Q: A tryptophan, its side chain the bulkiest of all, sits in a loop at the binding site. What protein is this, and what is the binder?

A: The target is a predicted GNAT-family N-acyltransferase from Betaproteobacteria, possibly just one domain of it. The binder is a 64-residue minibinder that meets it with two helices. All structures and binding outcomes here are computed, with no experiment behind them.

Q: So these are the starting sequences.

Target: MSTTLTVGPWSALGSAASQVRNAVFVQEQGIPAEMEWDVADQDAVHAVVYDAQGAPVATGRLLPQSPGVARIGRMAVLKTLRGSHLGQRVLEALVQAARERGDVEVCLHAQTSAQGFYERLGFTPRGAVYAEVGIPHIQMFLNIG

Binder: MKSKKEKKKERKRLKKLEKELEKAMEKLRREVEENGEDSFDEWMDDAAELIQFSFDKLKKLMKQ

The predicted pose of the binder on its target:
């Protein structure tokens, strides 16, 4: 109830997005902090959800992939808040941002364990299952044009 | 221009980062195996991609 969501460029949201990514990818998963930085963030649209105290708790980004096609990635939700639909809110906000700028497709790379979540939100699988660092993945897409 | 001492220090740092990244990869693989396919890790979908991106970045840095 008492959360807010903001969509914007890296210059506005990068500090907040980085806090969530650090908590999830660095602290929880152990990825070295200096390895998570990506110049592509500066060309992306970001979404951040804040709790009632103004702390960032969920994030994702929307990258241009090719003309009319965008890719969602860097999705992260604080562990204690998973299952509260925050990831869904972030995903839906980024899809809407893609629609507003005229994209016709949104895609993402999903672990197969998350395929059902994305299917419930209208994404469909494309192509074969493949491994990313030994973990099965599948590309998923949503037609928005 | 980097000195010989600076290059050696940088290679050691990069190898330490590589070992940290390998630990993160193994942790993620174990979590996926232990939790099965019931999508409770859906919010961590990009950890695998980020780990792969990080390995690719590290490989390029080690070739300098």
């Amino acid at each position: 109830m008492s959360t807010t969501l903001t969509v914007g460029p890296w210059s506005a949201l990068g500090s907040a997005a980085s806090q969530v990514r650090n908590a999830v990818f660095v602290q929880e998963q152990g990825i070295p902090a200096e390895m998570e930085w990506d110049v592509a963030d500066q060309d992306a649209v970001h979404a951040v959800v804040y709790d009632a105290q103004g702390a960032p708790v969920a994030t994702g980004r929307l990258l241009p992939q090719s003309p009319g096609v965008a890719r969602i990635g860097r999705m992260a939700v604080l562990k204690t808040l998973r299952g509260s639909h925050l990831g869904q809110r972030v995903l839906e906000a980024l899809v809407q941002a893609a629609r507003e700028r005229g994209d016709v497709e949104v895609c993402l790379h999903a672990q197969t364990s998350a395929q059902g979540f994305y299917e419930r939100l209208g994404f469909t699988p494309r192509g074969a299952v493949y491994a990313e660092v030994g973990i099965p993945h599948i590309q998923m897409f949503l037609n928005i044009g | 221009m980097k000195s010989k001492k600076e290059k050696k220090k940088e290679r050691k740092r990069l190898k330490k980062l590589e070992k940290e990244l390998e630990k993160a990869m193994e942790k993620l693989r174990r979590e996926v195996e232990e939790n099965g396919e019931d999508s409770f890790d859906e919010w961590m979908d990009d950890a695998a991609e980020l780990i792969q991106f990080s390995f690719d970045k590290l490989k390029k840095l080690m070739k300098q």

Each variant changes the binder and is compared with the parent, the best design so far. Which way does affinity move with p.Leu17Arg and p.Met44Val?

A: Nowhere; predicted affinity stays put. Arg17 keeps the leucine's packing against target Pro32 and Glu34 and adds a salt bridge to Glu34. Val44 loses the backbone hydrogen bond that Met44 makes to target Gln111. Gain and loss may cancel, or neither may matter much.

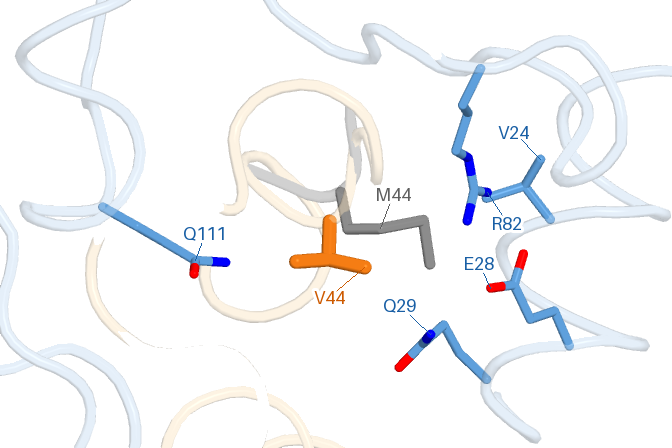
The p.Met44Val substitution near target Gln29 and Gln111, with the old side chain gray, the new one orange and target residues blue. In every panel, a dashed line is a polar contact in that particular model; the description keeps to bonds found in a majority of the models.

Q: Is the variant with p.Arg13Gln and p.Ala24Glu an improvement?

A: No, it is predicted to be a large step backward, with no reliable bound arrangement. In the parent, Arg13 forms a salt bridge with target Glu34, and Ala24 nestles against target Gly30 and Ile31. Glutamine lacks the charge for that bridge, and glutamate may not fit the alanine's space. Either could be responsible.

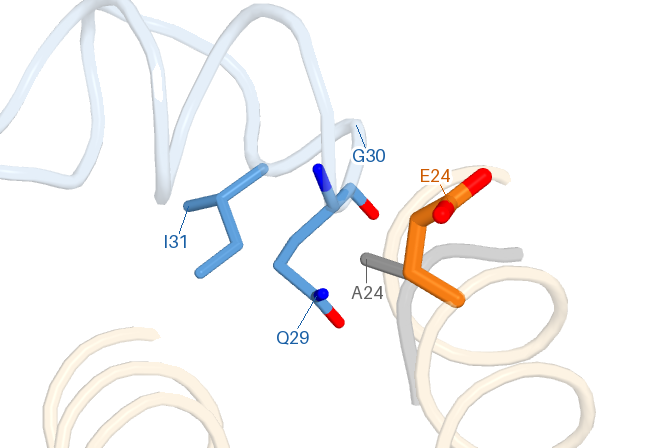
The p.Ala24Glu substitution beside target Gln29, Gly30 and Ile31.

Q: Would p.Glu20Gln with p.Leu58Ser compromise the binder's hold?

A: Yes, the predicted hold weakens. Gln20 rests on target Pro32 just as the glutamate does. Ser58 loses the leucine's slight contact with target Met35, and binder Ser54 loses its hydrogen bond to the Met35 backbone. That end of the second helix may sit less securely.

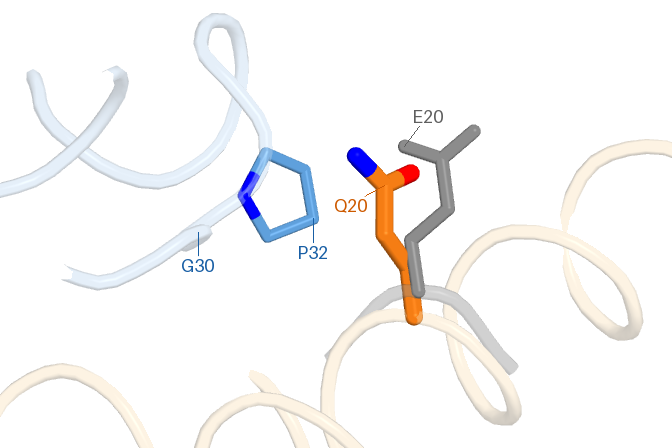
The p.Glu20Gln substitution near target Gly30 and Pro32.

Q: Where do p.Met44Leu and p.Asp45Asn take the affinity?

A: Upward, by prediction, and this variant becomes the parent. Asn45 keeps the aspartate's hydrogen bond to target Tyr118, packs against Ala110 and Gln111, and bonds to the Gln111 backbone. Unlike a carboxylate, its amide can donate hydrogen bonds, which may suit this spot. Leu44 gives up its own backbone bond and only grazes target Gln29 and Gln111. Neither substitution can be credited alone.

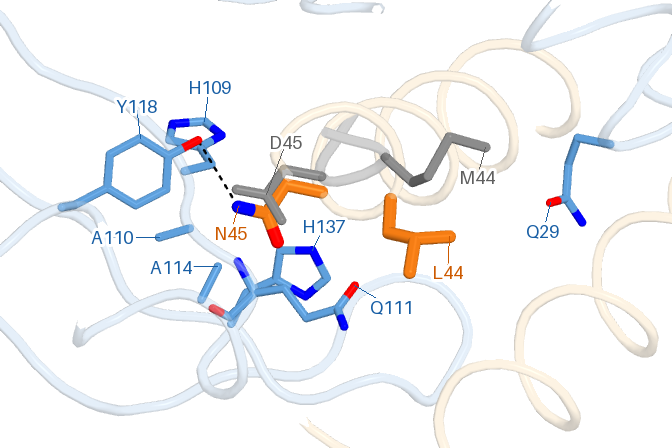
The p.Asp45Asn and p.Met44Leu substitutions with target Gln29, Ala110, Gln111 and Tyr118.

Q: Does combining p.Ala47Val and p.Leu50Arg improve on the new parent?

A: No, predicted binding slips. Val47 still touches target Phe25 and reaches Gln29. Arg50 gains a salt bridge to target Glu36 and backbone hydrogen bonds, but loses the leucine's packing on Ile31 and brings its charge close to target Arg74. Binder Asn45, Asp46 and Phe53 also lose some packing. The polar gains apparently fail to cover these costs.

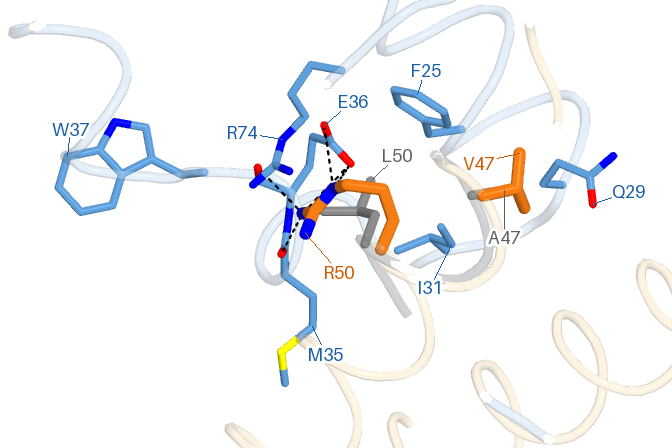
The p.Leu50Arg and p.Ala47Val substitutions among target Phe25, Ile31, Glu36 and Arg74.

Q: Are p.Leu21Met and p.Asn45Gln likely to loosen the grip?

A: Yes, a looser grip is predicted. Met21 keeps the contact with target Pro32 and adds Met35. Gln45, however, merely leans on target Tyr118, losing the asparagine's hydrogen bonds and its packing on Ala110 and Gln111. An extra methylene plausibly carries the amide past its partners.

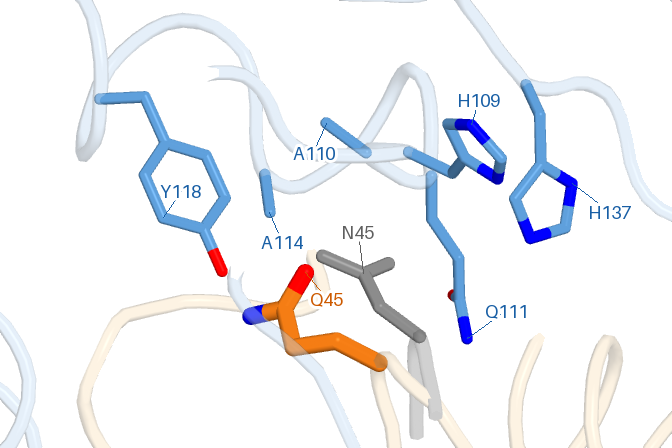
The p.Asn45Gln substitution near target Ala110, Gln111 and Tyr118.

Q: Which direction does affinity go with p.Asp41Glu and p.Asp46Lys?

A: Sharply downward in the prediction, which finds no dependable pose. The parent's Asp41 forms a salt bridge with target Arg82, while its Asp46 hydrogen-bonds to the backbone of target Arg74 and Met75. Glutamate preserves the charge at 41, so the long, positive lysine near Arg74 is the likelier culprit, though that is an inference.

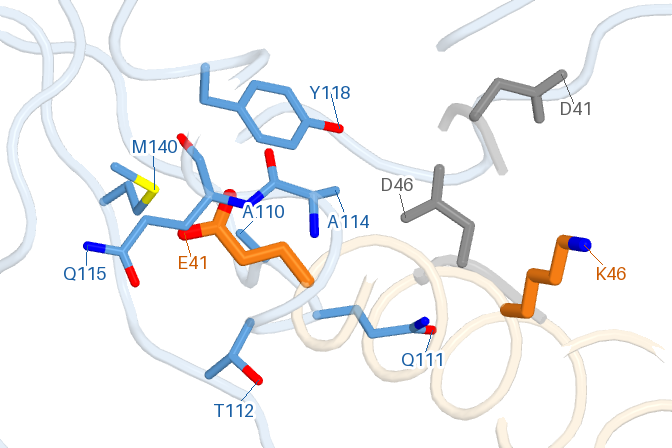
The p.Asp46Lys and p.Asp41Glu variant laid onto the parent's pose, with target Ala110, Gln111 and Tyr118.

Q: Is the p.Ala24Gly and p.Glu42Leu variant better than the parent?

A: No, it is modelled as a step backward. Leu42 extends the glutamate's contact with target Phe117 to Met75 and Tyr118. But Gly24 loses the packing on target Gly30 and Ile31, only brushing Gln29, and binder Val32 leaves target Ile135. Removing the methyl group and putting a flexible glycine in a helix may outweigh the added contacts.

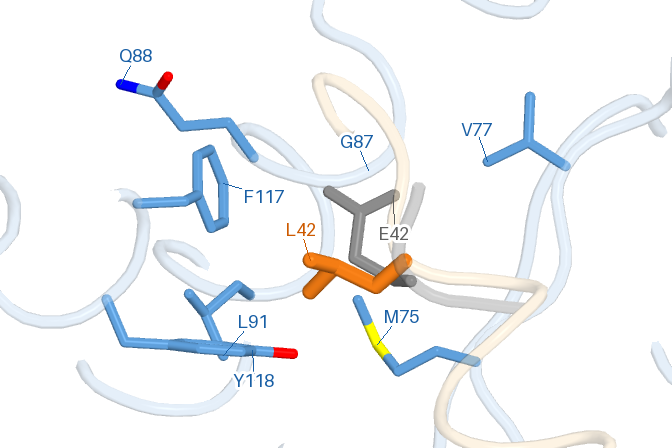
The p.Glu42Leu substitution beside target Met75, Phe117 and Tyr118.

Q: Would p.Leu50Val with p.Ser54Ala compromise the hold?

A: Unlikely; the hold is predicted to tighten, and this variant is now the parent. Val50 keeps the leucine's contacts with target Phe25, Ile31 and Glu36 and adds Arg74. Ala54 stays against target Met35 without the serine's backbone hydrogen bond. Smaller nonpolar side chains may let the helix settle more snugly, and alanine favors a helix, but the two contributions cannot be separated.

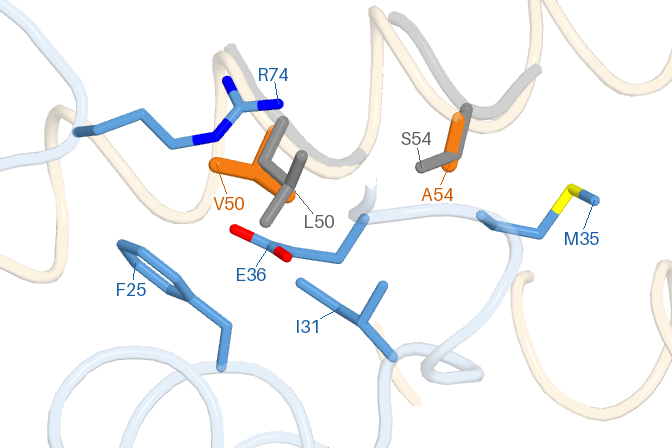
The p.Leu50Val and p.Ser54Ala substitutions with target Phe25, Ile31, Met35, Glu36 and Arg74.

Q: How does affinity shift with p.Met25Gln and p.Arg29Lys?

A: Predicted affinity stays about level. Lys29 gives up the arginine's hydrogen bond to the backbone of target Val133, while packing on Gly134 and Ile135. Gln25 keeps the methionine's contact with Val133 and bonds to its backbone, so one position seems to cover for the other.

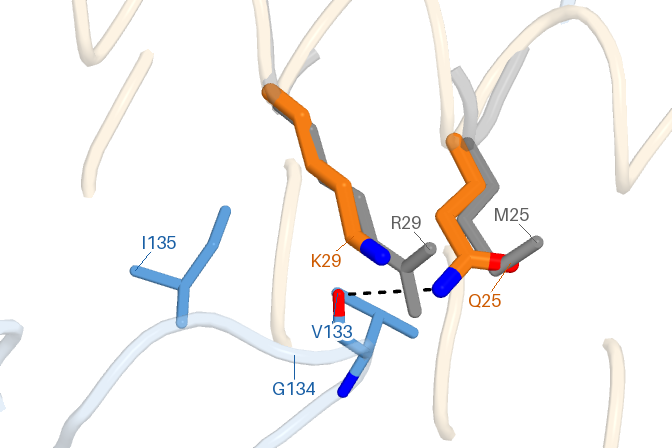
The p.Arg29Lys and p.Met25Gln substitutions along target Val133, Gly134 and Ile135.

Q: Do p.Ala24Thr and p.Val50Asp make an improvement?

A: No, predicted binding falls a long way. Thr24 gains hydrogen bonds to the backbone of target Gln29 and Gly30. Asp50 gains a salt bridge to target Arg74 but sits near the like-charged Glu36. Both lose their packing on target Ile31. With Arg74 and Glu36 flanking binder position 50, either charge there probably meets some repulsion.

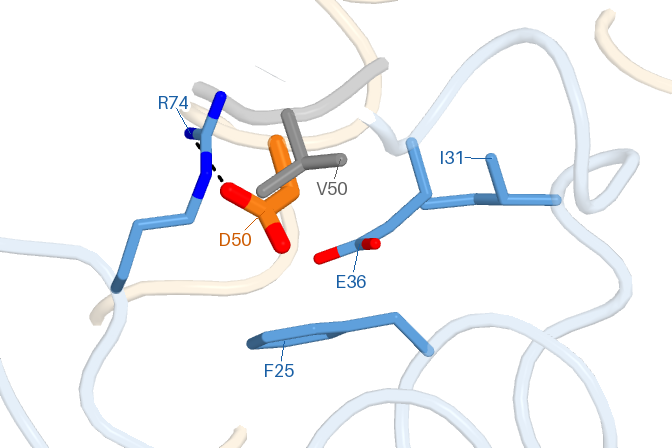
The p.Val50Asp substitution among target Phe25, Ile31, Glu36 and Arg74.

Q: Would p.Trp43Asp and p.Asp46Tyr weaken the hold?

A: Unlikely; the modelled hold is about the same. Asp43 keeps the tryptophan's contact with target Arg82 but not Ala76. Tyr46 loses the aspartate's backbone bonds to target Arg74 and Met75, yet packs on Gly73 and Met75 and hydrogen-bonds to Tyr118. Binder Asn45 also gains a bond to the backbone of target His109. The new contacts may compensate for the old.

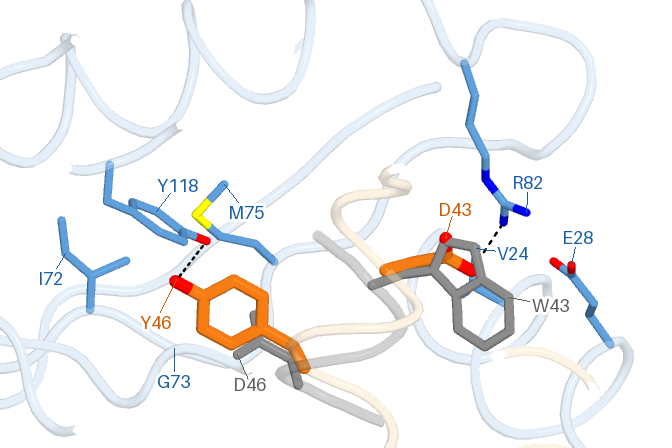
The p.Trp43Asp and p.Asp46Tyr substitutions near target Gly73, Met75, Arg82 and Tyr118.

Q: Which way do p.Leu44Ser and p.Asp46Phe send the affinity?

A: Neither way, according to the prediction. Ser44, like the leucine, only skims target Gln111. Phe46 packs on target Gly73 and Met75 with none of the aspartate's hydrogen bonds. A ring seems an adequate replacement here, even without tyrosine's hydroxyl.

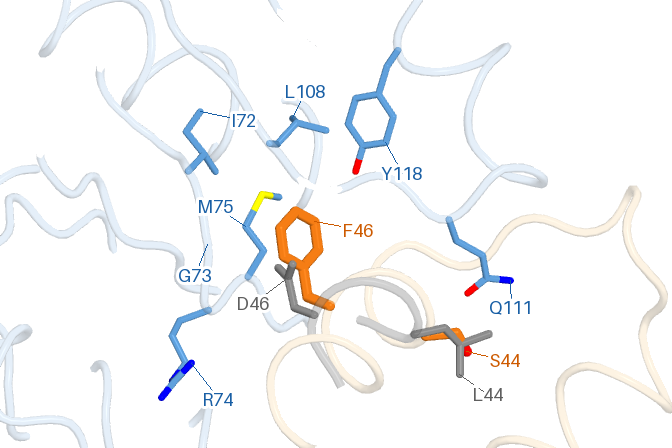
The p.Asp46Phe and p.Leu44Ser substitutions near target Gly73, Met75 and Gln111.

Q: Is the variant carrying p.Ile51Leu and p.Leu61Ile an advance?

A: No, it is predicted to be on par. Leu51 lies against target Ile31 and Val133, as the isoleucine does, and Ile61 loses only a marginal contact with target Met35. Swapping these hydrophobic isomers appears to change little.

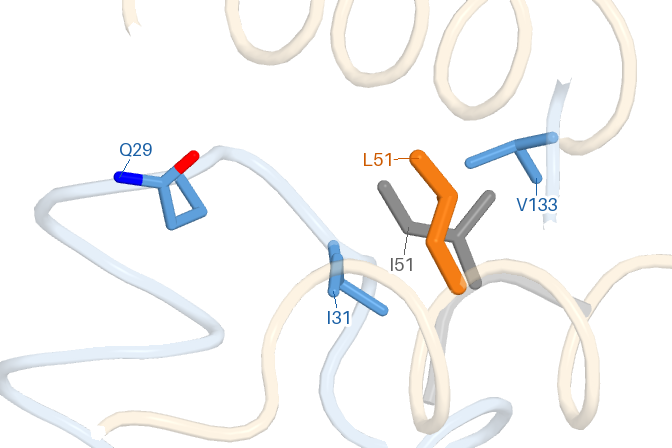
The p.Ile51Leu substitution beside target Ile31 and Val133.

Q: Do p.Ser39Asn and p.Glu42Asp put the hold at risk?

A: Probably not; the computed hold barely changes. Loop position 39 has no lasting target contact with either residue. Asp42 trades the glutamate's packing on target Gly87, Phe117 and Tyr118 for contact with Gly83, including a backbone hydrogen bond. This position seems able to use alternative partners.

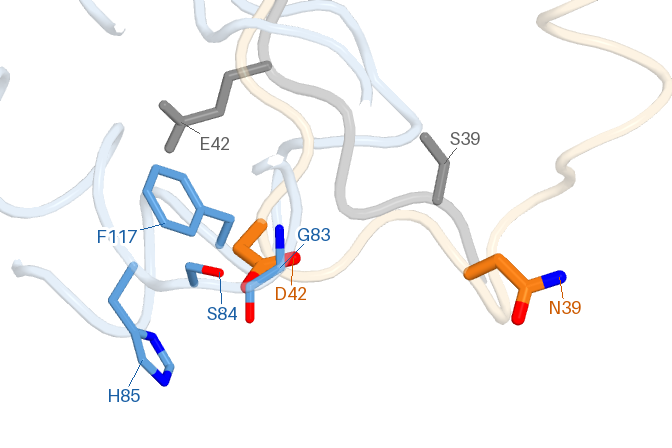
The p.Glu42Asp and p.Ser39Asn substitutions with target Gly83 and Phe117, the parent laid onto the variant's pose.

Q: Where does affinity move with p.Glu31Ile and p.Leu58Lys?

A: Downward, in the prediction. Binder Ile31 grazes target Gln29 as the glutamate does, and Lys58 still lies against target Met35. The contacts do not explain the decline, although a charged lysine may be a poorer partner for methionine than leucine is.

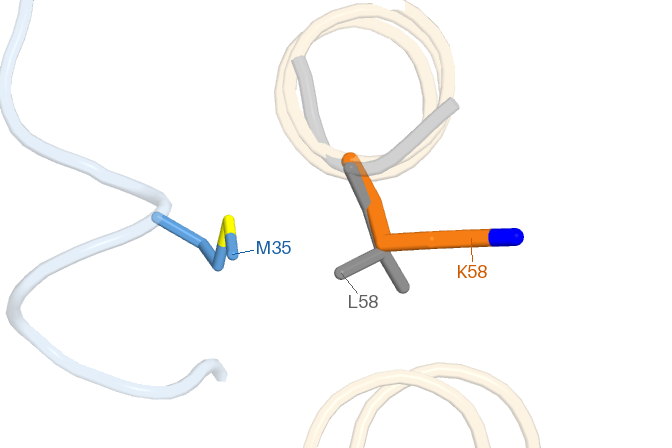
The p.Leu58Lys substitution beside target Met35.

Q: Does pairing p.Glu31Ala with p.Phe40Met improve on the parent?

A: No, predicted binding is comparable. Ala31 drops the faint contact with target Gln29, and Met40 reaches target Phe117, whereas the phenylalanine has no stable contact. Both changes look peripheral.

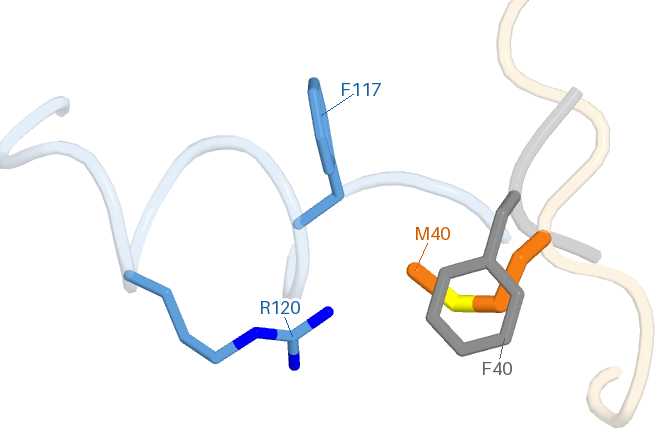
The p.Phe40Met substitution near target Phe117 and Arg120.

Q: Which design comes out best overall?

A: The one carrying p.Met44Leu, p.Asp45Asn, p.Leu50Val and p.Ser54Ala. It is predicted to bind far better than the starting design, with a confidently modelled interface.

Its sequence is: MKSKKEKKKERKRLKKLEKELEKAMEKLRREVEENGEDSFDEWLNDAAEVIQFAFDKLKKLMKQ

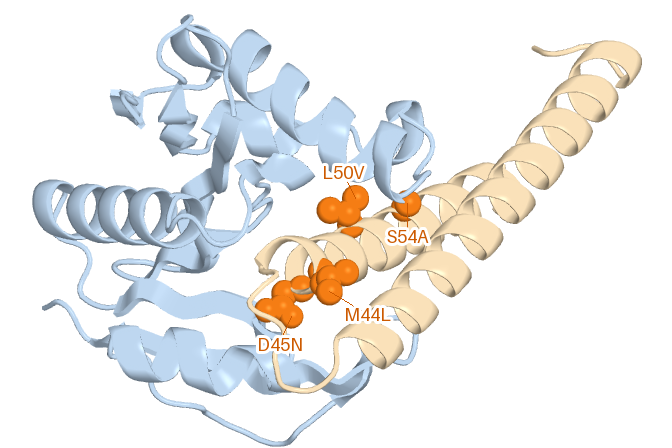
The whole final complex, with the target pale blue, the binder pale orange and side chains that differ from the start as orange spheres.

Q: What does this target want from a binder?

A: Along the binder's second helix, the predictions favor asparagine at 45 for the target's Gln111 backbone, a compact nonpolar residue at 50 against target Phe25 and Ile31, and isoleucine or leucine at 51 against Ile31 and Val133. Alanine at 54 and leucine at 58 suit target Met35. Position 46 accepts aspartate or an aromatic ring beside target Gly73 and Met75, while 44 tolerates varied side chains.

On the first helix, they favor keeping alanine at 24 against target Gly30 and Ile31, Arg13 paired with target Glu34, and a hydrogen-bond donor at 25 or 29 for the target's Val133 backbone.

They argue against either charge at 50, lysine at 46, glutamine at 45, enlarging or removing the side chain at 24, and polar residues at 58, though each warning rests on paired substitutions. Throughout, preserving close packing is a better guide to predicted binding than adding salt bridges.